User: The target is an Apea-like HEPN domain-containing protein from bacteria.

Target sequence: MLMLEEIYKSKKPQHSDYFNLRIQRGLSWFKKALELDQELEFKFISLWISFNSIYAQETEVRQDQQSLHQFLETLCQKDVEQKLQHIVWEKYSQPISTLLDSPYTDQGFWDYRHHKVSLESCREALDQQKQKIQKAVQERNLTEILLVIFNRLSTLHYQLMQGGATYQTSFNVKQLQDSCRVLAGLLPTFICILLENAATWDSGKPYYPVVQVS

Starting minibinder: SILAALRALGLSPVLENIKDVWDLEDDDESIFRFFSGSSSSGASVLRSLFEVLGIEPDEETEEFFQ

Here is the predicted structure of the unmutated complex.
């Protein structure tokens, strides 16, 4: 049986095979997500998988804040046409604001509800998060805003994967709608920036590469 | 054309999403401009995309990469 990686490598001589794999996986899930307008939970899950495919860590440590920060910072630095700036500050500023105001996408709120932190610690953390967001907006610090956004999306994704939501419930429709809009707006631009910088983007081996199956 | 090539790659839903987000007209110049921006290396993104997806450009598309 021909390994998909071997077939893929024979057709992509100009890019890193690992870079190409990340983009191909990301596009496959993004295309699927766009077929799912009436299935918000599956659309969001598919969009999140699409993001993780292009971001995919090289080590066993997933959701490492340092690695996520570096990835988002590099995207912002390479955004020479300021497309990400336009999406965040202008086109989707309202859905982003709503997403960042919701306690249900804040990991600190859930840590309190799970009795991992005291109420006082939770209030302090929420206040610090709010101040951090206000400062980032005032300074137009795109990297920090994206970091907060993707941490909130990660919390929502984890809730779904742990069975924390009823399918097609009205309770979280707004969070899912806003999250899908933001991801669907950002991901094509992320991919565009990656493709523009394909020759110099340092993409290592994804933690889950294509492997030969006998 | 660019639009035809992207649709043949199965990217029609992606194109509709981009046009909606960016209020773009459905023509080759508008789509090319989105992928290339104002950069003089405008064909680079589209060439990279075709290479990633394993599609050889036709003669008309190759002229665009010039």
């Amino acid at each position: 049986m021909l390994m998909l990686e071997e077939i893929y490598k024979s057709k992509k001589p100009q890019h890193s095979d690992y870079f190409n794999l990340r983009i191909q996986r990301g596009l496959s899930w993004f295309k699927k997500a766009l077929e799912l307008d009436q299935e918000l939970e599956f659309k969001f899950i598919s969009l999140w998988i699409s993001f993780n495919s292009i971001y995919a860590q090289e080590t066993e440590v997933r959701q490492d804040q340092q690695s996520l920060h570096q990835f988002l910072e590099t995207l912002c630095q390479k955004d020479v046409e300021q497309k990400l700036q336009h999406i965040v500050w202008e086109k989707y500023s309202q859905p982003i604001s709503t997403l960042l105001d919701s306690p249900y996408t804040d990991q600190g709120f859930w840590d309190y509800r799970h009795h991992k932190v005291s109420l006082e610690s939770c209030r302090e953390a929420l206040d610090q998060q709010k101040q951090k967001i206000q400062k980032a907006v005032q300074e137009r610090n795109l990297t920090e805003i994206l970091l907060v956004i993707f941490n909130r999306l990660s919390t929502l994704h984890y809730q779904l994967m742990q069975g924390g939501a009823t399918y097609q419930t009205s309770f979280n429709v707004k969070q899912l709608q806003d999250s899908c809009r933001v991801l669907a707006g950002l991901l094509p631009t992320f991919i565009c920036i990656l493709l523009e910088n394909a020759a110099t983007w340092d993409s290592g081996k994804p933690y889950y590469p294509v492997v030969q199956v006998s | 054309s660019i639009l035809a090539a992207l649709r043949a790659l199965g990217l029609s839903p992606v194109l509709e999403n981009i046009k909606d987000v960016w209020d773009l007209e459905d023509d080759d110049e508008s789509i090319f401009r989105f992928f290339s921006g104002s950069s003089s290396s405008g064909a680079s993104v589209l060439r990279s995309l075709f290479e990633v997806l394993g599609i050889e450009p036709d003669e008309e598309t190759e002229e665009f990469f010039q």

Model: Every gain, loss or unchanged result here, like every structure, is a computational estimate rather than a measurement.

User: What happens in the first step, with V21E in the binder?

Model: V21E brings a large predicted loss. In binder helix 2, V21 rests against target Y92 and G185, and its backbone hydrogen-bonds to target K91. The variant cannot be placed reliably on the target, but a longer, charged side chain probably suits this close, nonpolar contact poorly. The starting design remains the incumbent, the best so far.

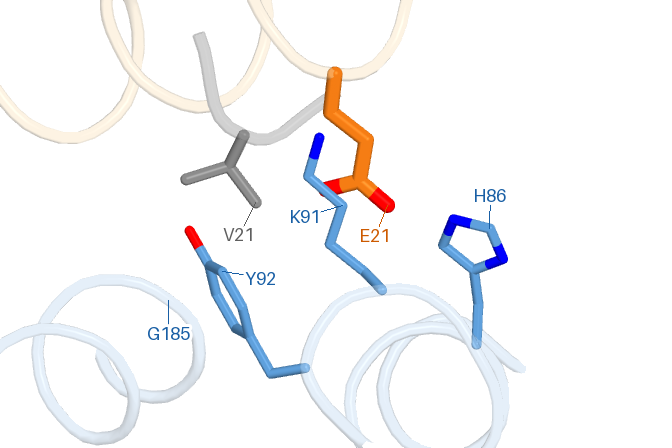
V21E overlaid on the earlier pose near target H86, K91, Y92 and G185, with the old side chain gray, the new one orange and target residues blue. The close-ups each come from a single predicted structure, whose polar contacts are dashed; a bond that most other predictions lack is treated as absent in the text.

User: What about L11P together with S39F?

Model: The predicted loss is large, so the incumbent stays. Binder L11 in helix 2 only grazes target K31, and loop residue S39 has no consistent partner. The variant's position is uncertain, and those sparse contacts explain little. Proline may disturb the helix, or phenylalanine may crowd the loop.

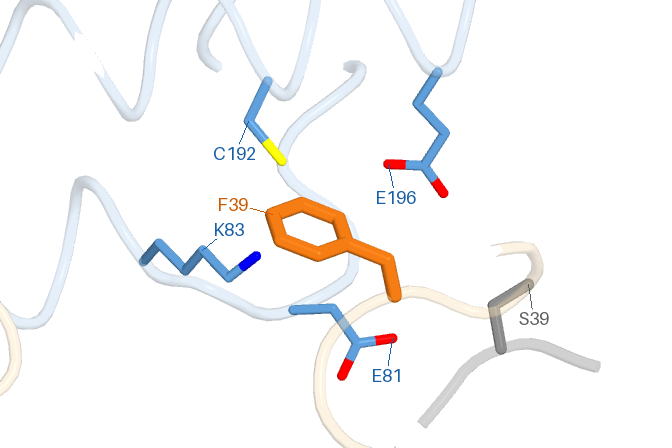
S39F overlaid on the earlier pose, with target E81, K83, C192 and E196.

User: How does D23R fare?

Model: It gives a predicted loss and is dropped. From a binder loop, D23 forms a salt bridge with target K91. Arginine reverses the charge, plausibly turning attraction into repulsion, though there is no dependable model of its contacts.

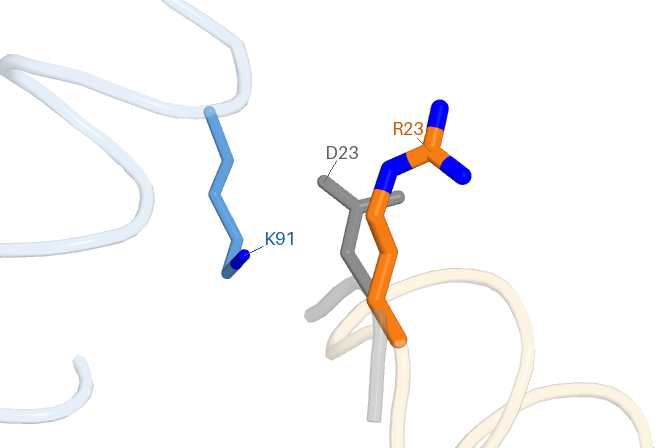
D23R beside target K91.

User: And the replacement S38Y?

Model: A large loss is predicted. Binder S38 hydrogen-bonds to target E81 through both backbone and side chain, linking two loops. The tyrosine variant has no clear docking position. Tyrosine also has a hydroxyl, but its ring presumably holds that group too far out to stand in for serine, which stays.

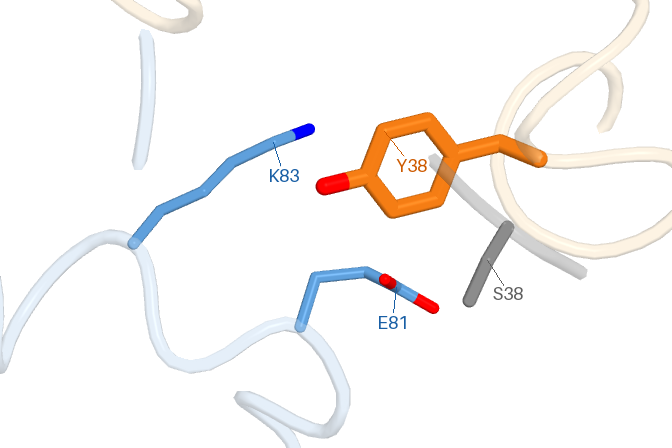
S38Y superimposed on the earlier pose, with target E81 and K83.

User: What does W22M do?

Model: It produces a large predicted loss. W22, in binder helix 2, lies against target K83, H86 and I87. Where methionine would sit is unresolved, but a thin, flexible chain probably cannot cover the surface that the broad indole ring does. The incumbent keeps tryptophan.

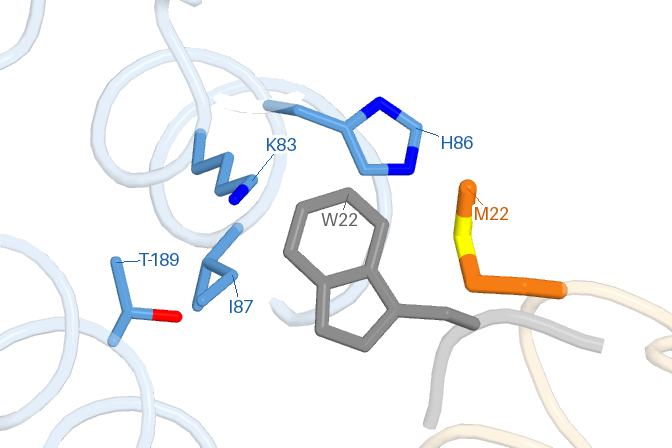
W22M overlaid on the earlier pose, among target K83, H86, I87 and T189.

User: Suppose the step combines P13K and S48A.

Model: That is a predicted gain, and the pair enters the incumbent. In binder helix 2, K13 keeps proline's contact with target L34, while neighboring V14 picks up target K31. In helix 4, A48 still meets target L195 but gives up serine's hydrogen bonds to target H15 and the L195 backbone. Both new residues favor helices more than the old ones, which may outweigh those bonds, but neither can be credited alone.

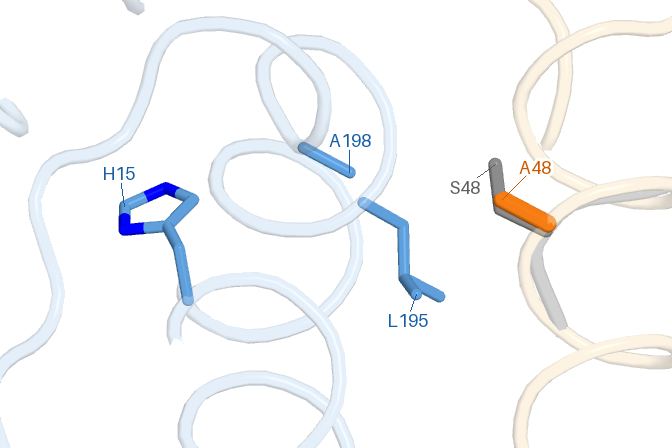
S48A with target H15, L195 and A198.

User: How about G37P with V45A?

Model: Together they yield a predicted gain and are carried forward. Binder G37 only brushes target E81, whereas P37 settles against E81 and E196. In helix 4, A45 retains valine's contacts with target L195 and E196. Elsewhere, a backbone hydrogen bond between binder D20 and target K91 disappears. Proline may stiffen the loop, and alanine may fit the helix better, though their effects cannot be separated.

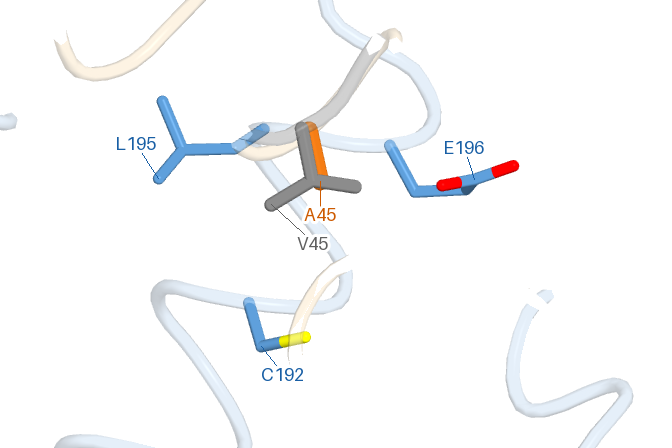
V45A with target C192, L195 and E196.

User: What follows from A45W and V52Q?

Model: A large predicted loss follows, and neither is kept. Both sit in binder helix 4, where A45 faces target L195 and E196, while V52 nestles against target N20, I23 and Q24, with a backbone hydrogen bond to Q24. No trustworthy arrangement emerges for the variant. Tryptophan could be too bulky, or glutamine too polar beside I23.

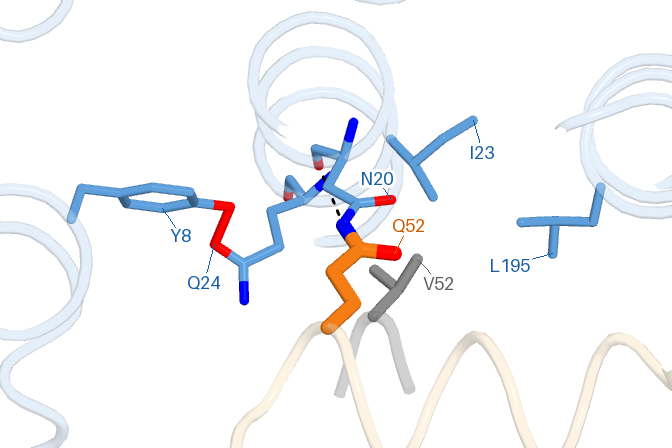
V52Q among target Y8, N20, I23, Q24 and L195.

User: And L11I paired with F35I?

Model: This step shows a large predicted loss, leaving the incumbent in place. Binder L11 now leans on target K31, and F35 in helix 3 skims target C192, L195 and E196. The new contacts are uncertain. Both replacements remain hydrophobic, so shape may be the issue: isoleucine branches near the backbone and could upset the binder's own packing.

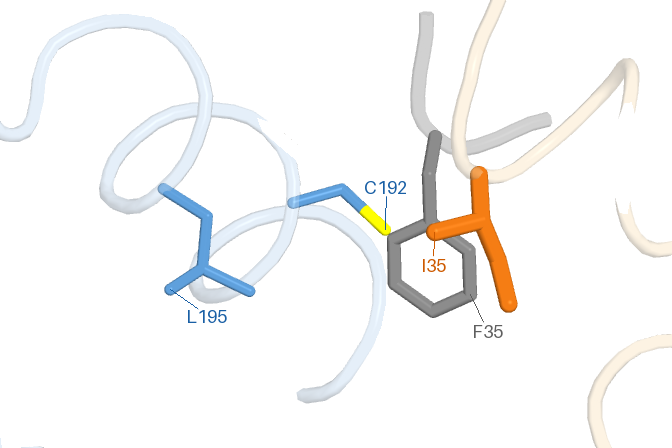
F35I near target C192 and L195.

User: What about A45Y on its own?

Model: The result is a large predicted loss, so alanine stays. Binder Y45 touches and hydrogen-bonds to target E196 but loses alanine's contact with L195, and binder P37 parts from E196. Target K91 gains a backbone hydrogen bond with binder D20 and a salt bridge with D23, yet these do not compensate. A large ring seems to prevent helix 4 from seating closely here.

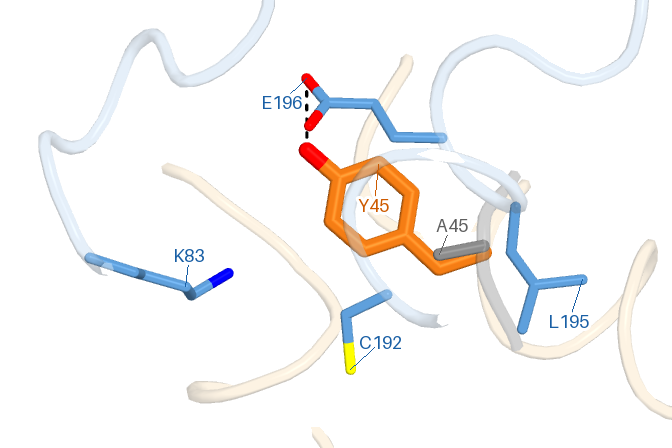
A45Y with target K83, C192, L195 and E196.

User: How do G10Y and V52S turn out?

Model: They lead to a large predicted loss and are discarded. G10, in a binder loop, makes only glancing contact with target K31, while V52 covers target N20, I23 and Q24. The modelled complex is too uncertain to read. Serine may leave I23 poorly covered, or the loop may need glycine's flexibility.

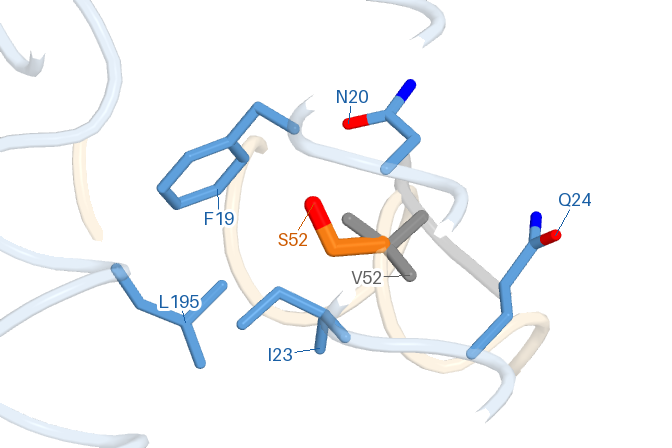
V52S superimposed on the earlier pose, with target F19, N20, I23, Q24 and L195.

User: What is the effect of L9A?

Model: L9A earns a predicted gain and joins the incumbent. At this position in binder helix 1, leucine and alanine alike hardly reach target K31, so the contacts do not explain the improvement.

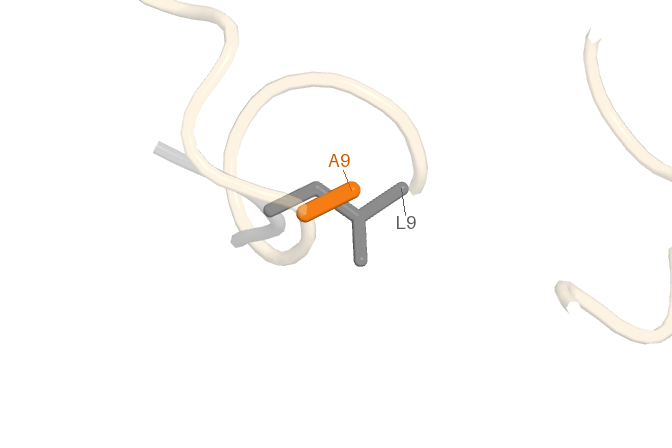
L9A, with no target residue close enough to be drawn.

User: And F35Q?

Model: It causes a large predicted loss. In the incumbent, binder F35 sits against target C192, whereas Q35 merely grazes target E81. Helix 2 changes too: binder K13 loses target E35, V14 loses target L34, and N17 loses its hydrogen bond to the target's A184 backbone. New contacts from binder D20, V21 and W22 to target K91, I87 and T189, respectively, do not offset this. Phenylalanine is retained, and its ring may help hold the binder's helices in position.

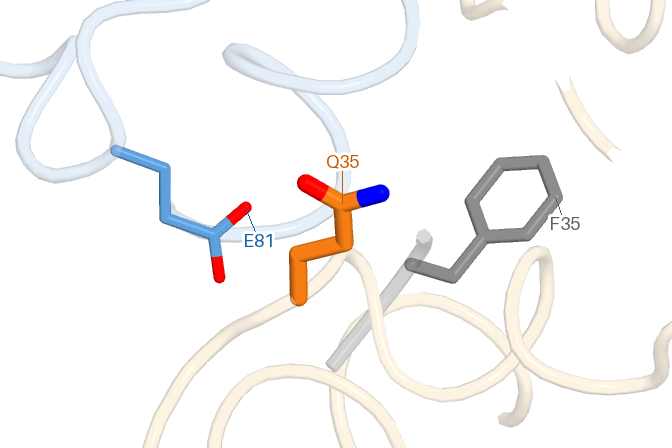
F35Q near target E81, with the old binder laid onto the new pose.

User: Where do K13F and V52L leave the design?

Model: They leave it with a predicted loss, so the incumbent stands. Binder F13 contacts target L34 and E35 as lysine does. Binder L52 keeps valine's partners, target N20, I23 and Q24, including the backbone hydrogen bond, and binder D20 gains a backbone bond to target K91. These contacts offer no clear cause. Lysine may better complement the acidic E35, or leucine may fit less neatly than valine.

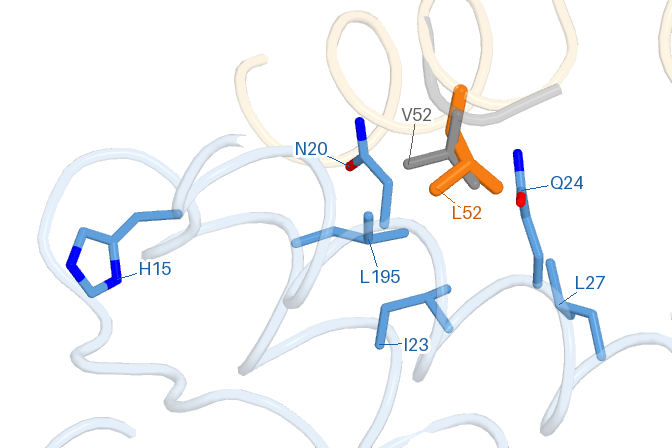
V52L among target H15, N20, I23, Q24, L27 and L195.

User: What about D20A with E51V?

Model: The prediction is essentially unchanged, and the incumbent is kept. Binder position 20 in helix 2 stays at the fringe of target K91 with either residue. In helix 4, E51 has no lasting target contact, and V51 only brushes target H15 and N20. Both side chains appear peripheral, although opposing effects could cancel.

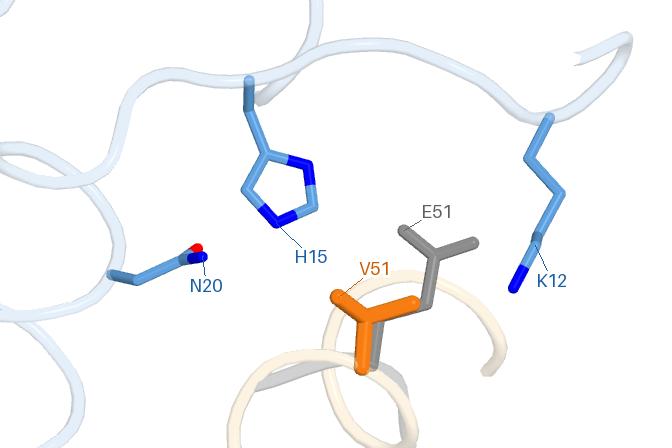
E51V with target K12, H15 and N20.

User: Which design comes out best overall?

Model: The incumbent carrying L9A, P13K, G37P, V45A and S48A does, with a large predicted gain over the start and a confidently modelled interface.

Its sequence: SILAALRAAGLSKVLENIKDVWDLEDDDESIFRFFSPSSSSGASALRALFEVLGIEPDEETEEFFQ

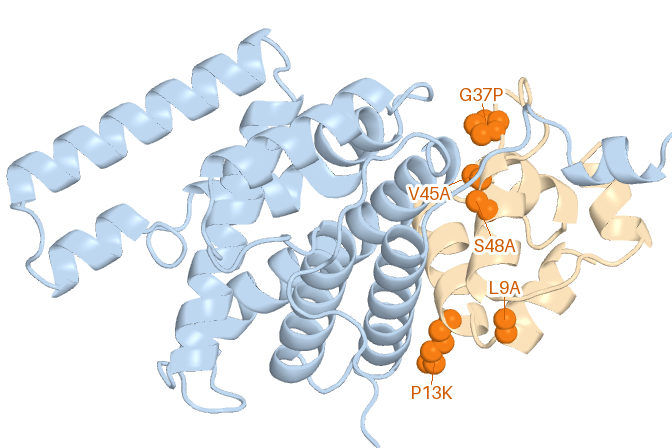
The whole final complex, with the target pale blue, the binder pale orange and side chains that differ from the start as orange spheres.

User: What does this target want from a binder?

Model: The predictions favor closely fitted nonpolar contacts supported by a few hydrogen bonds. In binder helix 2, that means compact hydrophobic residues: V14 against target F30, K31 and L34, I18 against target P188, and V21 against target Y92 and G185. Alongside them, the broad ring of W22 covers target K83, H86 and I87, and N17 bonds to the target's A184 backbone.

In helix 3, aromatic F34 and F35 meet target C192, followed by a loop with P37 and a small, polar S38 at target E81. Helix 4 does best with small A45 and A48 beside L49 around target L195, and with V52 at target I23, although the evidence for binder positions 37, 48 and 52 comes only from paired replacements.

The predictions disfavor a negative charge at binder position 21, a positive one at 23, loss of the rings at 22 or 35, and bulky aromatics at 38 or 45, even when such a replacement adds a hydrogen bond.